Q: What surface does this antibody Fv cover on its target, a kinase from Pseudomonadota?

The target sequence is: MTNSQTVHLIYGATAAGKSTYAKALATEKNAVRFAIDDWMHSLYGQDKPEAMSMEWVMSRVARCQSRIWTTCLQILATGTDVVLELGLLREQVRDRMQAMVEEAGHQASFSFVDADLQVRKQRVLHRNMEKGDTYSFNVTPAMFDAMERYFERPSQAELGRSLVIAEDIKHG

The starting design is: VH: EVQLVESGGGLVQPGGSLRLSCAASGFGIYLYGIHWVRQAPGKGLEWVAAIYAADGKTYYADSVKGRFTISADTSKNTAYLQMNSLRAEDTAVYYCSRDNYYFAFDVWGQGTLVTVSS VL: DIQMTQSPSSLSASVGDRVTITCRASQDIFYDLAWYQQKPGKAPKLLIYSAYILFSGVPSRFSGSRSGTDFTLTISSLQPEDFATYYCQQTLSLRTTFGQGTKVEIK

Predicted structure:
């Protein structure tokens, strides 16, 4: 009897093209896609205070993560795959996510999405210009640098268990 | 109820060995990091070791690496700390704890005292 | 390893006072910081995680804040049950580290 599904876990550096890849994968797998940034925008974008505190943001991210996961379990039970964009910026978080998927009786499939640093910087600048200032969570150069430091790139062991989706990387 | 209970502390001579147990109830240790944290008399908290049973990864503070070994038996829902080559500076109350999704320690045991003295 | 430096090491305060405890990280740890309360003879209890998020059941008089690598625990109006030792912890690395502690004593 086969009743196991796949949870497709997308991770990678800022502006590497994760959403584009995740949408294509969801179509290919006839899967339901969840992106935490979309949930934050849809549920809380209109409620964002002018003097937004980090407590406000982080508590709501935690609520979204919890609800996405419990919803995914229901979808998986119907025989449908899910594609998740949850950040997953640290290796220990990716390992925990894998354990959660396996304990639930399903399979984890990681995709590491990467692109050249200068390409990613230009993508961030372009998005900021398109989205404007009044509605978006714009990423400043300082925020980009901080996100780069925080993102833990995959180890050799993680690369061995990940599909690698990368543009040709000239600067290594 | 979610609980962690340490056991196995006692008096031991320098150079000796001791094995601590951390029995979990109300949750399965498979999904969590289980940590050991010690506190010498009148001193602050010092992290000692961690195990993540799902992937078998273990981590140690430099002060104990090579002398202490953390392990887990998920069938008994218990983590262990094997302490070898004990020294006077290892004298402490040893707590086990569980981390949450954000790696903060949300459940702690009551602690077990280890005294290393001649 | 990442060093966490707490200040002050101790302070005296009266019930009703606003109390501030500071913790400085030796490198950027982003928001990966937790605060604990410990009373004599008891295990620590989690107060705040992710620098800002109040743990379930913790009174709202406790709050956390961050400025760069400086983190602050604030008790807005000290209560009798708040006399304890407080520890910060960096949670960025699984080789986690604690500050040395701040003892809050009755004046």
């Amino acid at each position: 009897m086969t009743n196991s599904q796949t949870v497709h876990l997308i991770y990678g550096a800022t502006a590497a093209g994760k959403s584009t890849y995740a949408k294509a994968l969801a179509t290919e797998k006839n899967a339901v896609r969840f992106a935490i940034d979309d949930w934050m925008h849809s549920l809380y974008g209109q409620d964002k205070p002018e003097a937004m505190s980090m407590e406000w943001v982080m508590s709501r991210v935690a609520r979204c993560q919890s609800r996405i996961w419990t919803t995914c379990l229901q979808i998986l039970a119907t025989g449908t795959d899910v594609v998740l964009e949850l950040g997953l910026l640290r290796e220990q978080v990716r390992d925990r996510m894998q354990a959660m998927v396996e304990e639930a009786g399903h399979q984890a499939s990681f995709s590491f999405v990467d692109a050249d640093l200068q390409v990613r910087k230009q993508r961030v600048l372009h998005r900021n210009m398109e989205k404007g200032d009044t509605y978006s969570f714009n990423v400043t150069p300082a925020m980009f640098d901080a996100m780069e430091r925080y993102f833990e790139r995959p180890s050799q062991a993680e690369l061995g268990r990940s599909l690698v989706i990368a543009e040709d990387i000239k600067h290594g | 109820e979610v609980q962690l209970v340490e056991s196995g502390g006692g008096l031991v001579q320098p150079g000796g060995s001791l094995r601590l147990s951390c029995a979990a109830s109300g949750f399965g240790i498979y999904l969590y990091g289980i940590h050991w944290v010690r506190q010498a008399p009148g001193k602050g908290l010092e992290w000692v070791a961690a195990i993540y049973a799902a992937d078998g990864k273990t981590y140690y503070a430099d002060s104990v690496k090579g002398r202490f070994t953390i392990s887990a038996d998920t069938s008994k829902n218990t983590a262990y700390l094997q302490m070898n080559s004990l020294r006077a500076e290892d004298t402490a109350v040893y707590y086990c704890s569980r981390d949450n999704y954000y790696f903060a320690f949300d459940v702690w045991g009551q602690g077990t005292l280890v005294t290393v003295s001649s | 390893d990442i060093q966490m430096t707490q200040s002050p090491s101790s302070l005296s305060a009266s019930v009703g006072d606003r109390v501030t405890i500071t913790c400085r990280a030796s490198q950027d740890i982003f928001y990966d910081l937790a605060w604990y309360q410990q009373k004599p003879g008891k295990a620590p209890k989690l107060l705040i995680y992710s620098a800002y998020i109040l743990f379930s059941g913790v009174p709202s008089r406790f709050s956390g804040s961050r400025s760069g690598t400086d983190f602050t625990l604030t008790i807005s109006s000290l209560q009798p049950e708040d006399f304890a030792t407080y520890y910060c912890q960096q949670t960025l690395s699984l080789r986690t580290t604690f500050g040395q502690g701040t003892k809050v004593e009755i004046k």

A: It covers a mostly helical surface. VH lies mainly along the stretch from Q92 to E103, while VL reaches M54 to S59 and the area around R149 and Y150. Numbering is sequential along each chain, and binder residues carry a VH or VL label. All structures and binding changes here are computed predictions, not measurements.

Q: Would VH K57R be a step backward for this binder?

A: No, it is a predicted step forward, and it is kept. In CDR-H2, lysine and arginine both form salt bridges with the target's E91 and D95. Arginine's broader charged group may suit these acids better, though the unchanged partners leave the reason open.

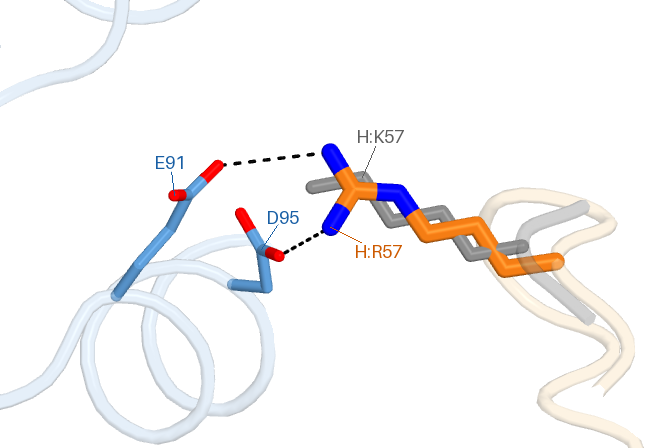
VH K57R beside E91 and D95, with the old side chain gray, the new one orange and target residues blue. In every panel, a dashed line is a polar contact in that particular model; the description keeps to bonds found in a majority of the models.

Q: Can a variant with VL F55E and VL L92Y out-bind the best design so far?

A: Yes, the model says it can, and both substitutions carry forward. In CDR-L3, tyrosine keeps leucine's packing against the target's R90 and Y150 and adds a hydrogen bond to R90. VL position 55, in CDR-L2, has no lasting target contact either way. VH R57 loses its salt bridge to the target's E91 but settles against D95. The tyrosine offers the more visible explanation, but neither substitution is tested alone.

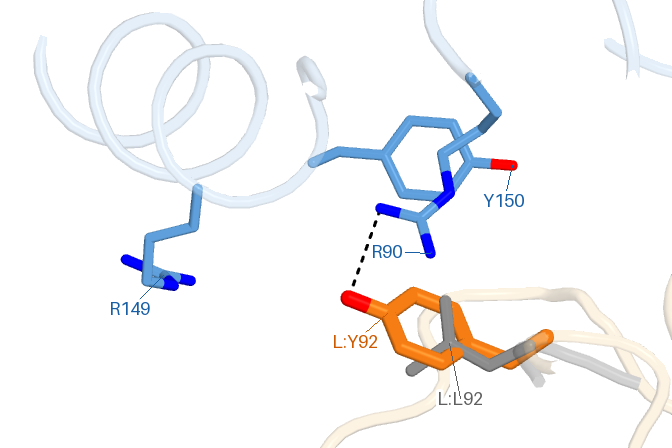
VL L92Y with target residues R90, R149 and Y150.

Q: What does VL S50M do to the strength of the complex?

A: It weakens it greatly in the prediction, so serine stays. This CDR-L2 serine only grazes the target's M58, whereas methionine presses against it. The added contact may come at the price of crowding.

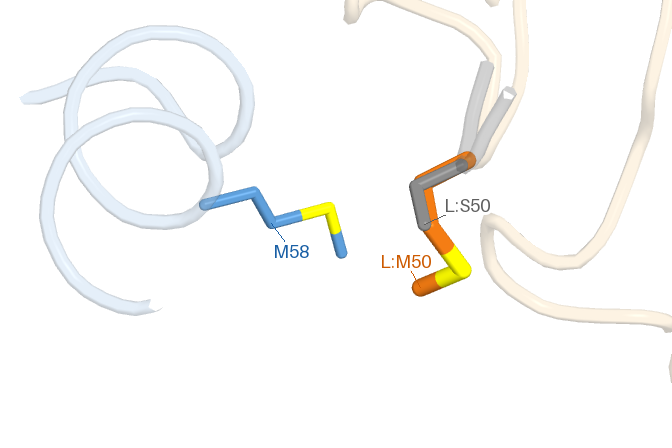
VL S50M with target residue M58.

Q: Would VH F103N set the binder back?

A: Yes, predicted binding worsens sharply, and the variant is dropped. The CDR-H3 phenylalanine rests against the target's Q92, V93 and R96, while the model cannot place asparagine reliably. A small polar amide probably cannot replace the ring's broad nonpolar surface.

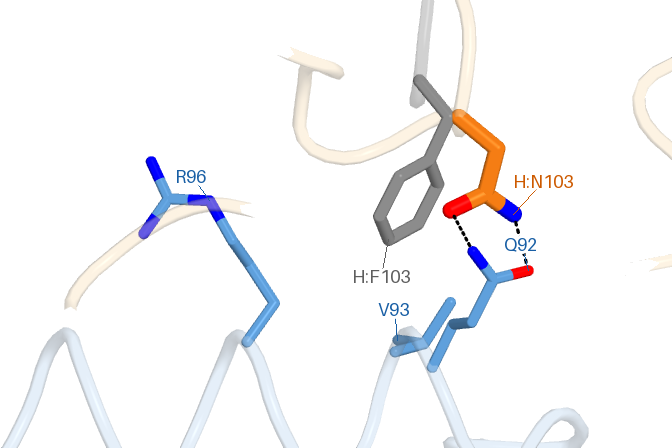
VH F103N with target residues Q92, V93 and R96.

Q: Can VL Y92W beat the best design so far?

A: No, its computed binding falls short, so tyrosine stays. Tryptophan still lies against the target's R90 and Y150 but lacks the hydrogen bond to R90. Tyrosine's hydroxyl or slimmer ring may fit this spot better.

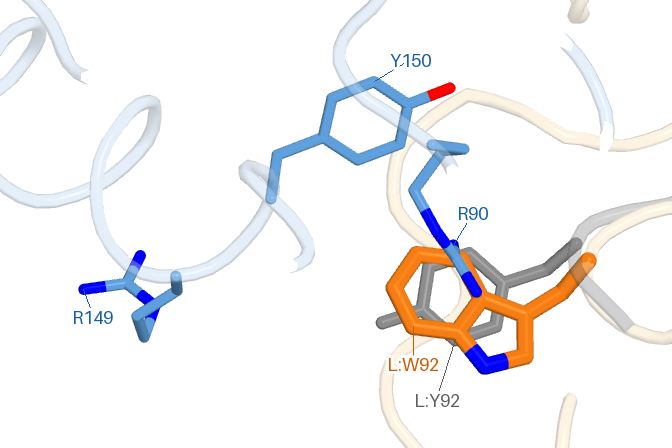
VL Y92W with target residues R90, R149 and Y150.

Q: How does VL Y31A affect the strength of the complex?

A: It is predicted to weaken it, and is not kept. The CDR-L1 tyrosine covers the target's M54 and M58, whereas alanine reaches only M58. Elsewhere, VH Y30 loses a hydrogen bond to the target's E102, and VH R57 its packing on D95. Aromatic rings pair well with methionine, but those distant losses may also contribute.

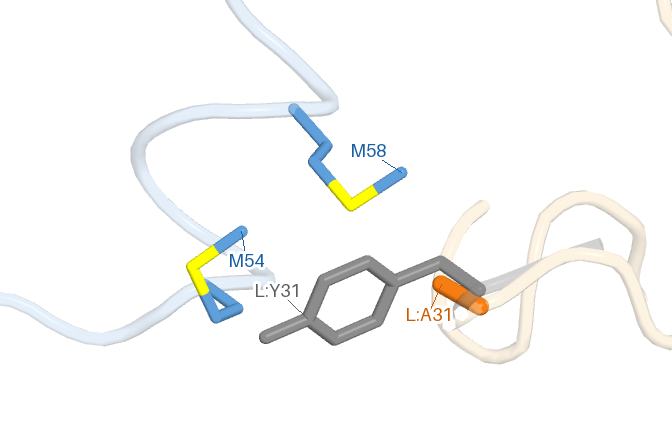
VL Y31A with target residues M54 and M58.

Q: Would VL Y52F be a step backward?

A: No, in the model it is more like standing still, and tyrosine remains. Either ring at this CDR-L2 position sits against the target's M54, E55 and M58, so the hydroxyl seems dispensable. VH Y101 slips off the target's Q65, and VL F30 off R149, without evident cost.

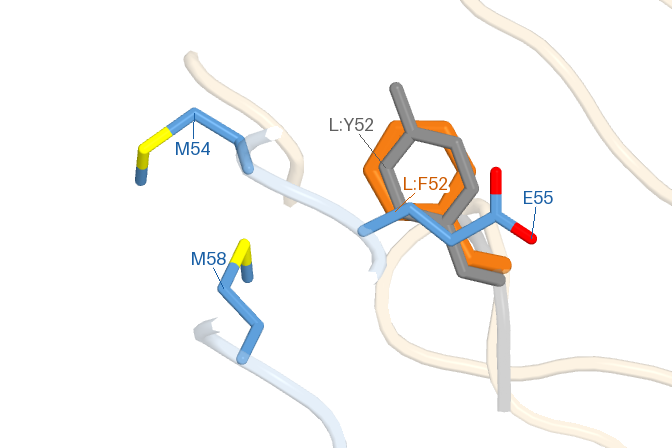
VL Y52F with target residues M54, E55 and M58.

Q: Can the VH L31A variant out-bind the best design so far?

A: Yes, it is predicted to, and it takes over as the best. In CDR-H1, alanine preserves leucine's backbone hydrogen bond to the target's R96 and its contact with A99, M100 and E103. VH Y30 now packs against the target's E102, and VH A54 against A99, so removing the branched side chain may let the loops settle. The target's R90 gains a salt bridge with VL D32 and loses a hydrogen bond from VL Y92, suggesting that bond is not essential.

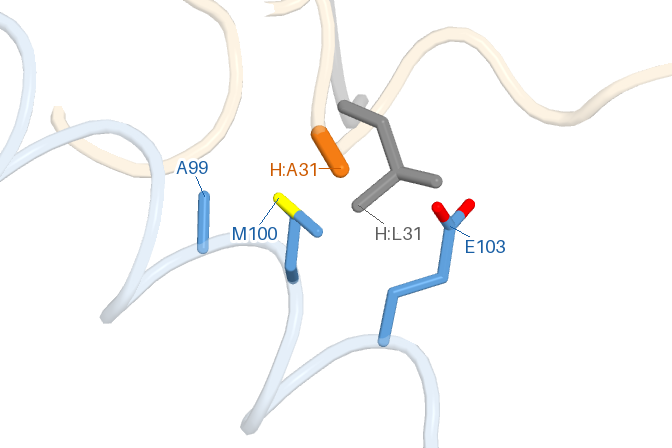
VH L31A with target residues A99, M100 and E103.

Q: What does VH A31K do to the complex?

A: Nothing notable to its computed strength, so alanine stays. Lysine keeps alanine's contacts and adds a salt bridge to the target's E103, while R90 trades its bridge with VL D32 for the hydrogen bond from VL Y92. These changes may cancel. Since a long side chain fits, leucine's drawback is probably shape or chemistry more than size.

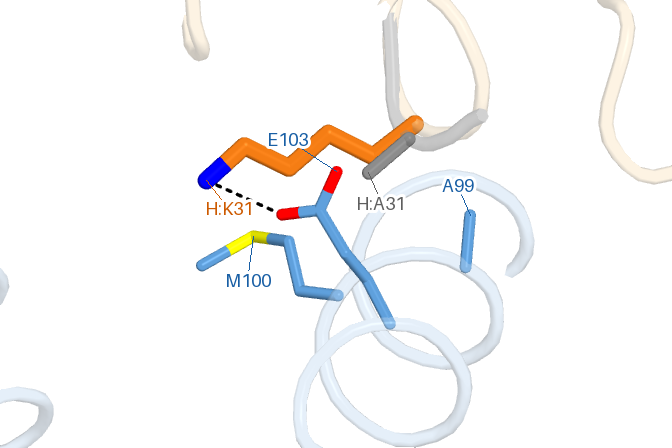
VH A31K with target residues A99, M100 and E103.

Q: Would VH N100G together with VL I53K be a setback?

A: Yes, modelled binding is far worse, and neither is kept. In CDR-H3, glycine retains asparagine's backbone hydrogen bond to the target's R96. In CDR-L2, isoleucine nestles against the target's M58 and S59, but lysine merely brushes S59. VH Y101 also loses the target's V93 and M97, and VH A31 loses E103. Glycine may loosen its loop, and a charge may suit the methionine patch poorly, but their effects cannot be separated.

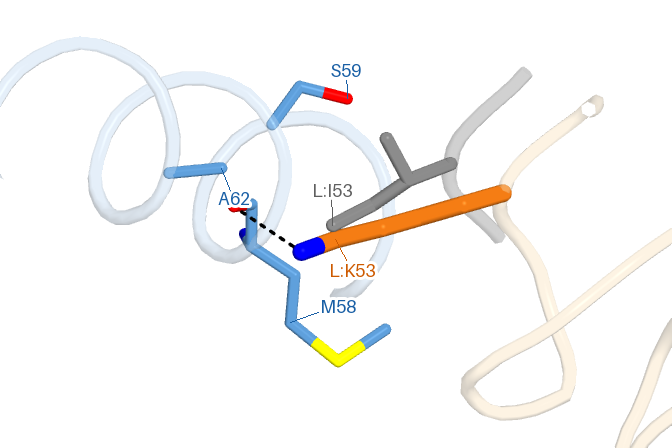
VL I53K with target residues M58, S59 and A62.

Q: With VH A31 now in place, can VL Y31A out-bind the best design so far?

A: No, it ties in the prediction, and tyrosine is retained. Alanine again gives up the target's M54 and keeps M58, but this time no contacts are lost elsewhere. Its earlier cost therefore seems to depend on the rest of the design.

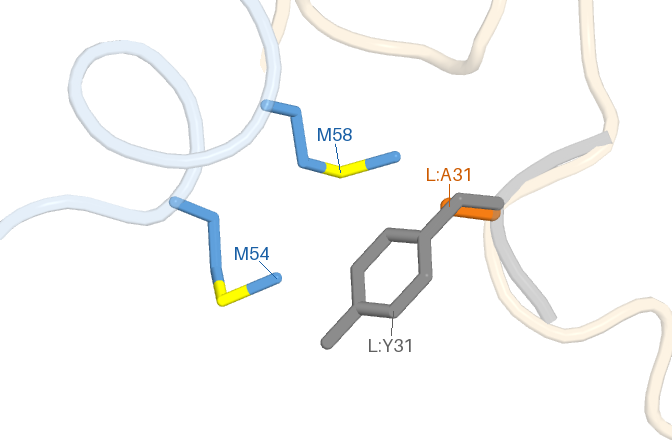
VL Y31A, in the design carrying VH A31, with target residues M54 and M58.

Q: What does VH Y102W do to binding strength?

A: The model shows no real change, so tyrosine stays. Both residues lean on the target's A62 from CDR-H3, and the larger ring finds no new partner.

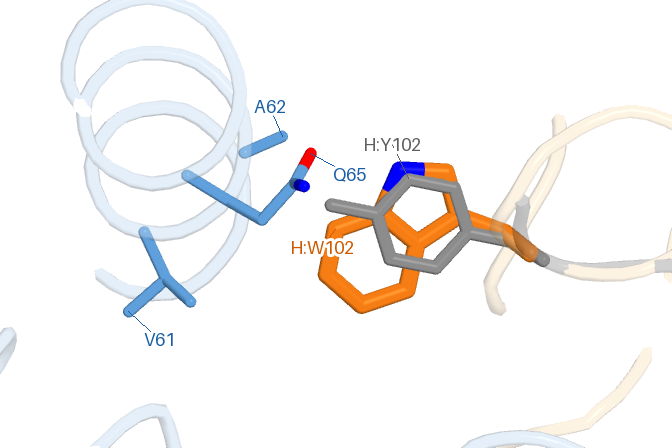
VH Y102W with target residues V61, A62 and Q65.

Q: Would VL T91R move the binder backward?

A: Yes, predicted binding falls steeply, and threonine is kept. Both side chains only skim the target's Q92 from CDR-L3. VL D32 loses its salt bridge to the target's R90, and VH Y101 its contact with Q65, although VH D99 gains a backbone hydrogen bond to R96 and VL F30 reaches A146. A bulky positive residue may disturb its neighbours, but its own contact does not explain the drop.

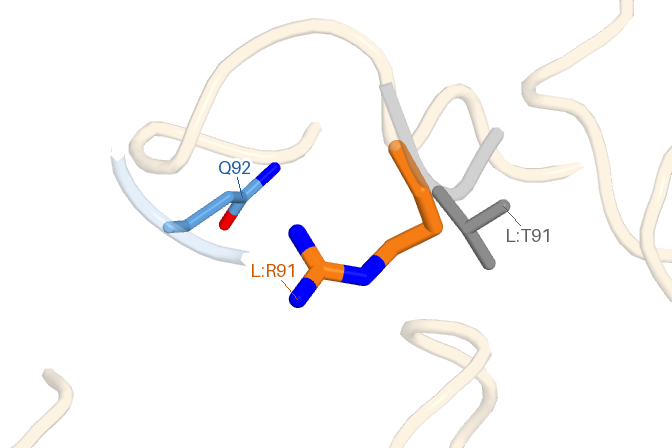
VL T91R with target residue Q92.

Q: Can VH Y30F outdo the best design so far?

A: No, the two are predicted to bind about equally, so tyrosine remains. Phenylalanine keeps this CDR-H1 position's packing on the target's A99, E102 and E103 but loses the hydrogen bond to E102. That bond apparently adds little, perhaps because water competes for it.

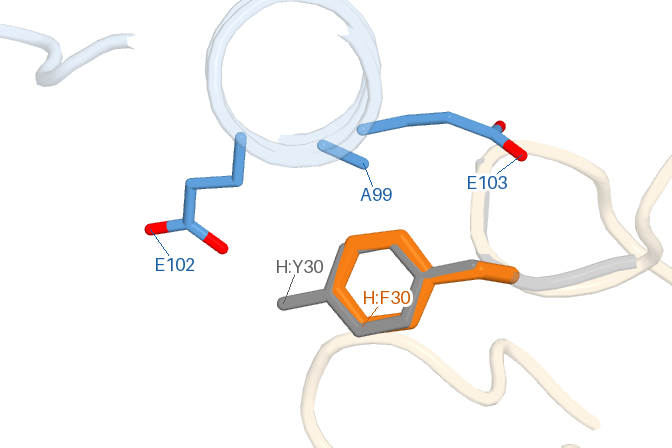
VH Y30F with target residues A99, E102 and E103.

Q: What does VH Y101F do to the strength of the complex?

A: Nothing notable is predicted, and it is not adopted. Either CDR-H3 ring lies against the target's Q65, V93, R96, M97 and M100, which suggests that the ring matters more than the hydroxyl.

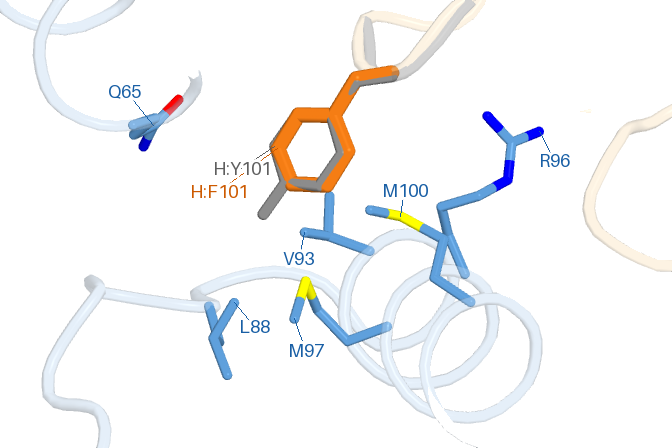
VH Y101F with target residues Q65, L88, V93, R96, M97 and M100.

Q: Which design comes out best overall?

A: The one combining VH L31A, VH K57R, VL F55E and VL L92Y. It is predicted to bind far better than the start, and its interface is modelled with confidence.

Its sequence is: VH: EVQLVESGGGLVQPGGSLRLSCAASGFGIYAYGIHWVRQAPGKGLEWVAAIYAADGRTYYADSVKGRFTISADTSKNTAYLQMNSLRAEDTAVYYCSRDNYYFAFDVWGQGTLVTVSS VL: DIQMTQSPSSLSASVGDRVTITCRASQDIFYDLAWYQQKPGKAPKLLIYSAYILESGVPSRFSGSRSGTDFTLTISSLQPEDFATYYCQQTYSLRTTFGQGTKVEIK

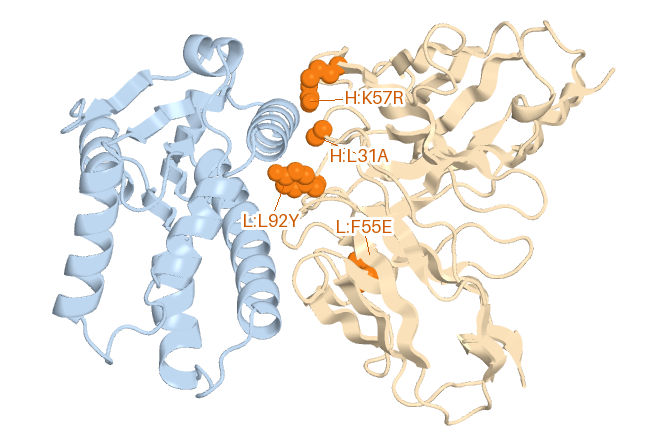
The whole final complex, with the target pale blue, the binder pale orange and the side chains that differ from the start as orange spheres.

Q: What does this target want from a binder?

A: The predictions favor aromatic rings at VH 101 and 103 against the helix bearing V93 and R96, with VH D99 pairing with R96. They prefer arginine to lysine at VH 57, beside the target's D95, and alanine or lysine to leucine at VH 31. Near the target's R90 and Y150 they favor tyrosine over tryptophan at VL 92, alongside VL D32. Around the target's M58, the preferred design has a small residue at VL 50, a nonpolar one at VL 53 and rings at VL 31 and 52, though the value of VL Y31 depends on context.

The hydroxyls of VH Y30, VH Y101 and VL Y52 each appear optional. The predictions argue against asparagine at VH 103, methionine at VL 50, arginine at VL 91, and glycine at VH 100 combined with lysine at VL 53.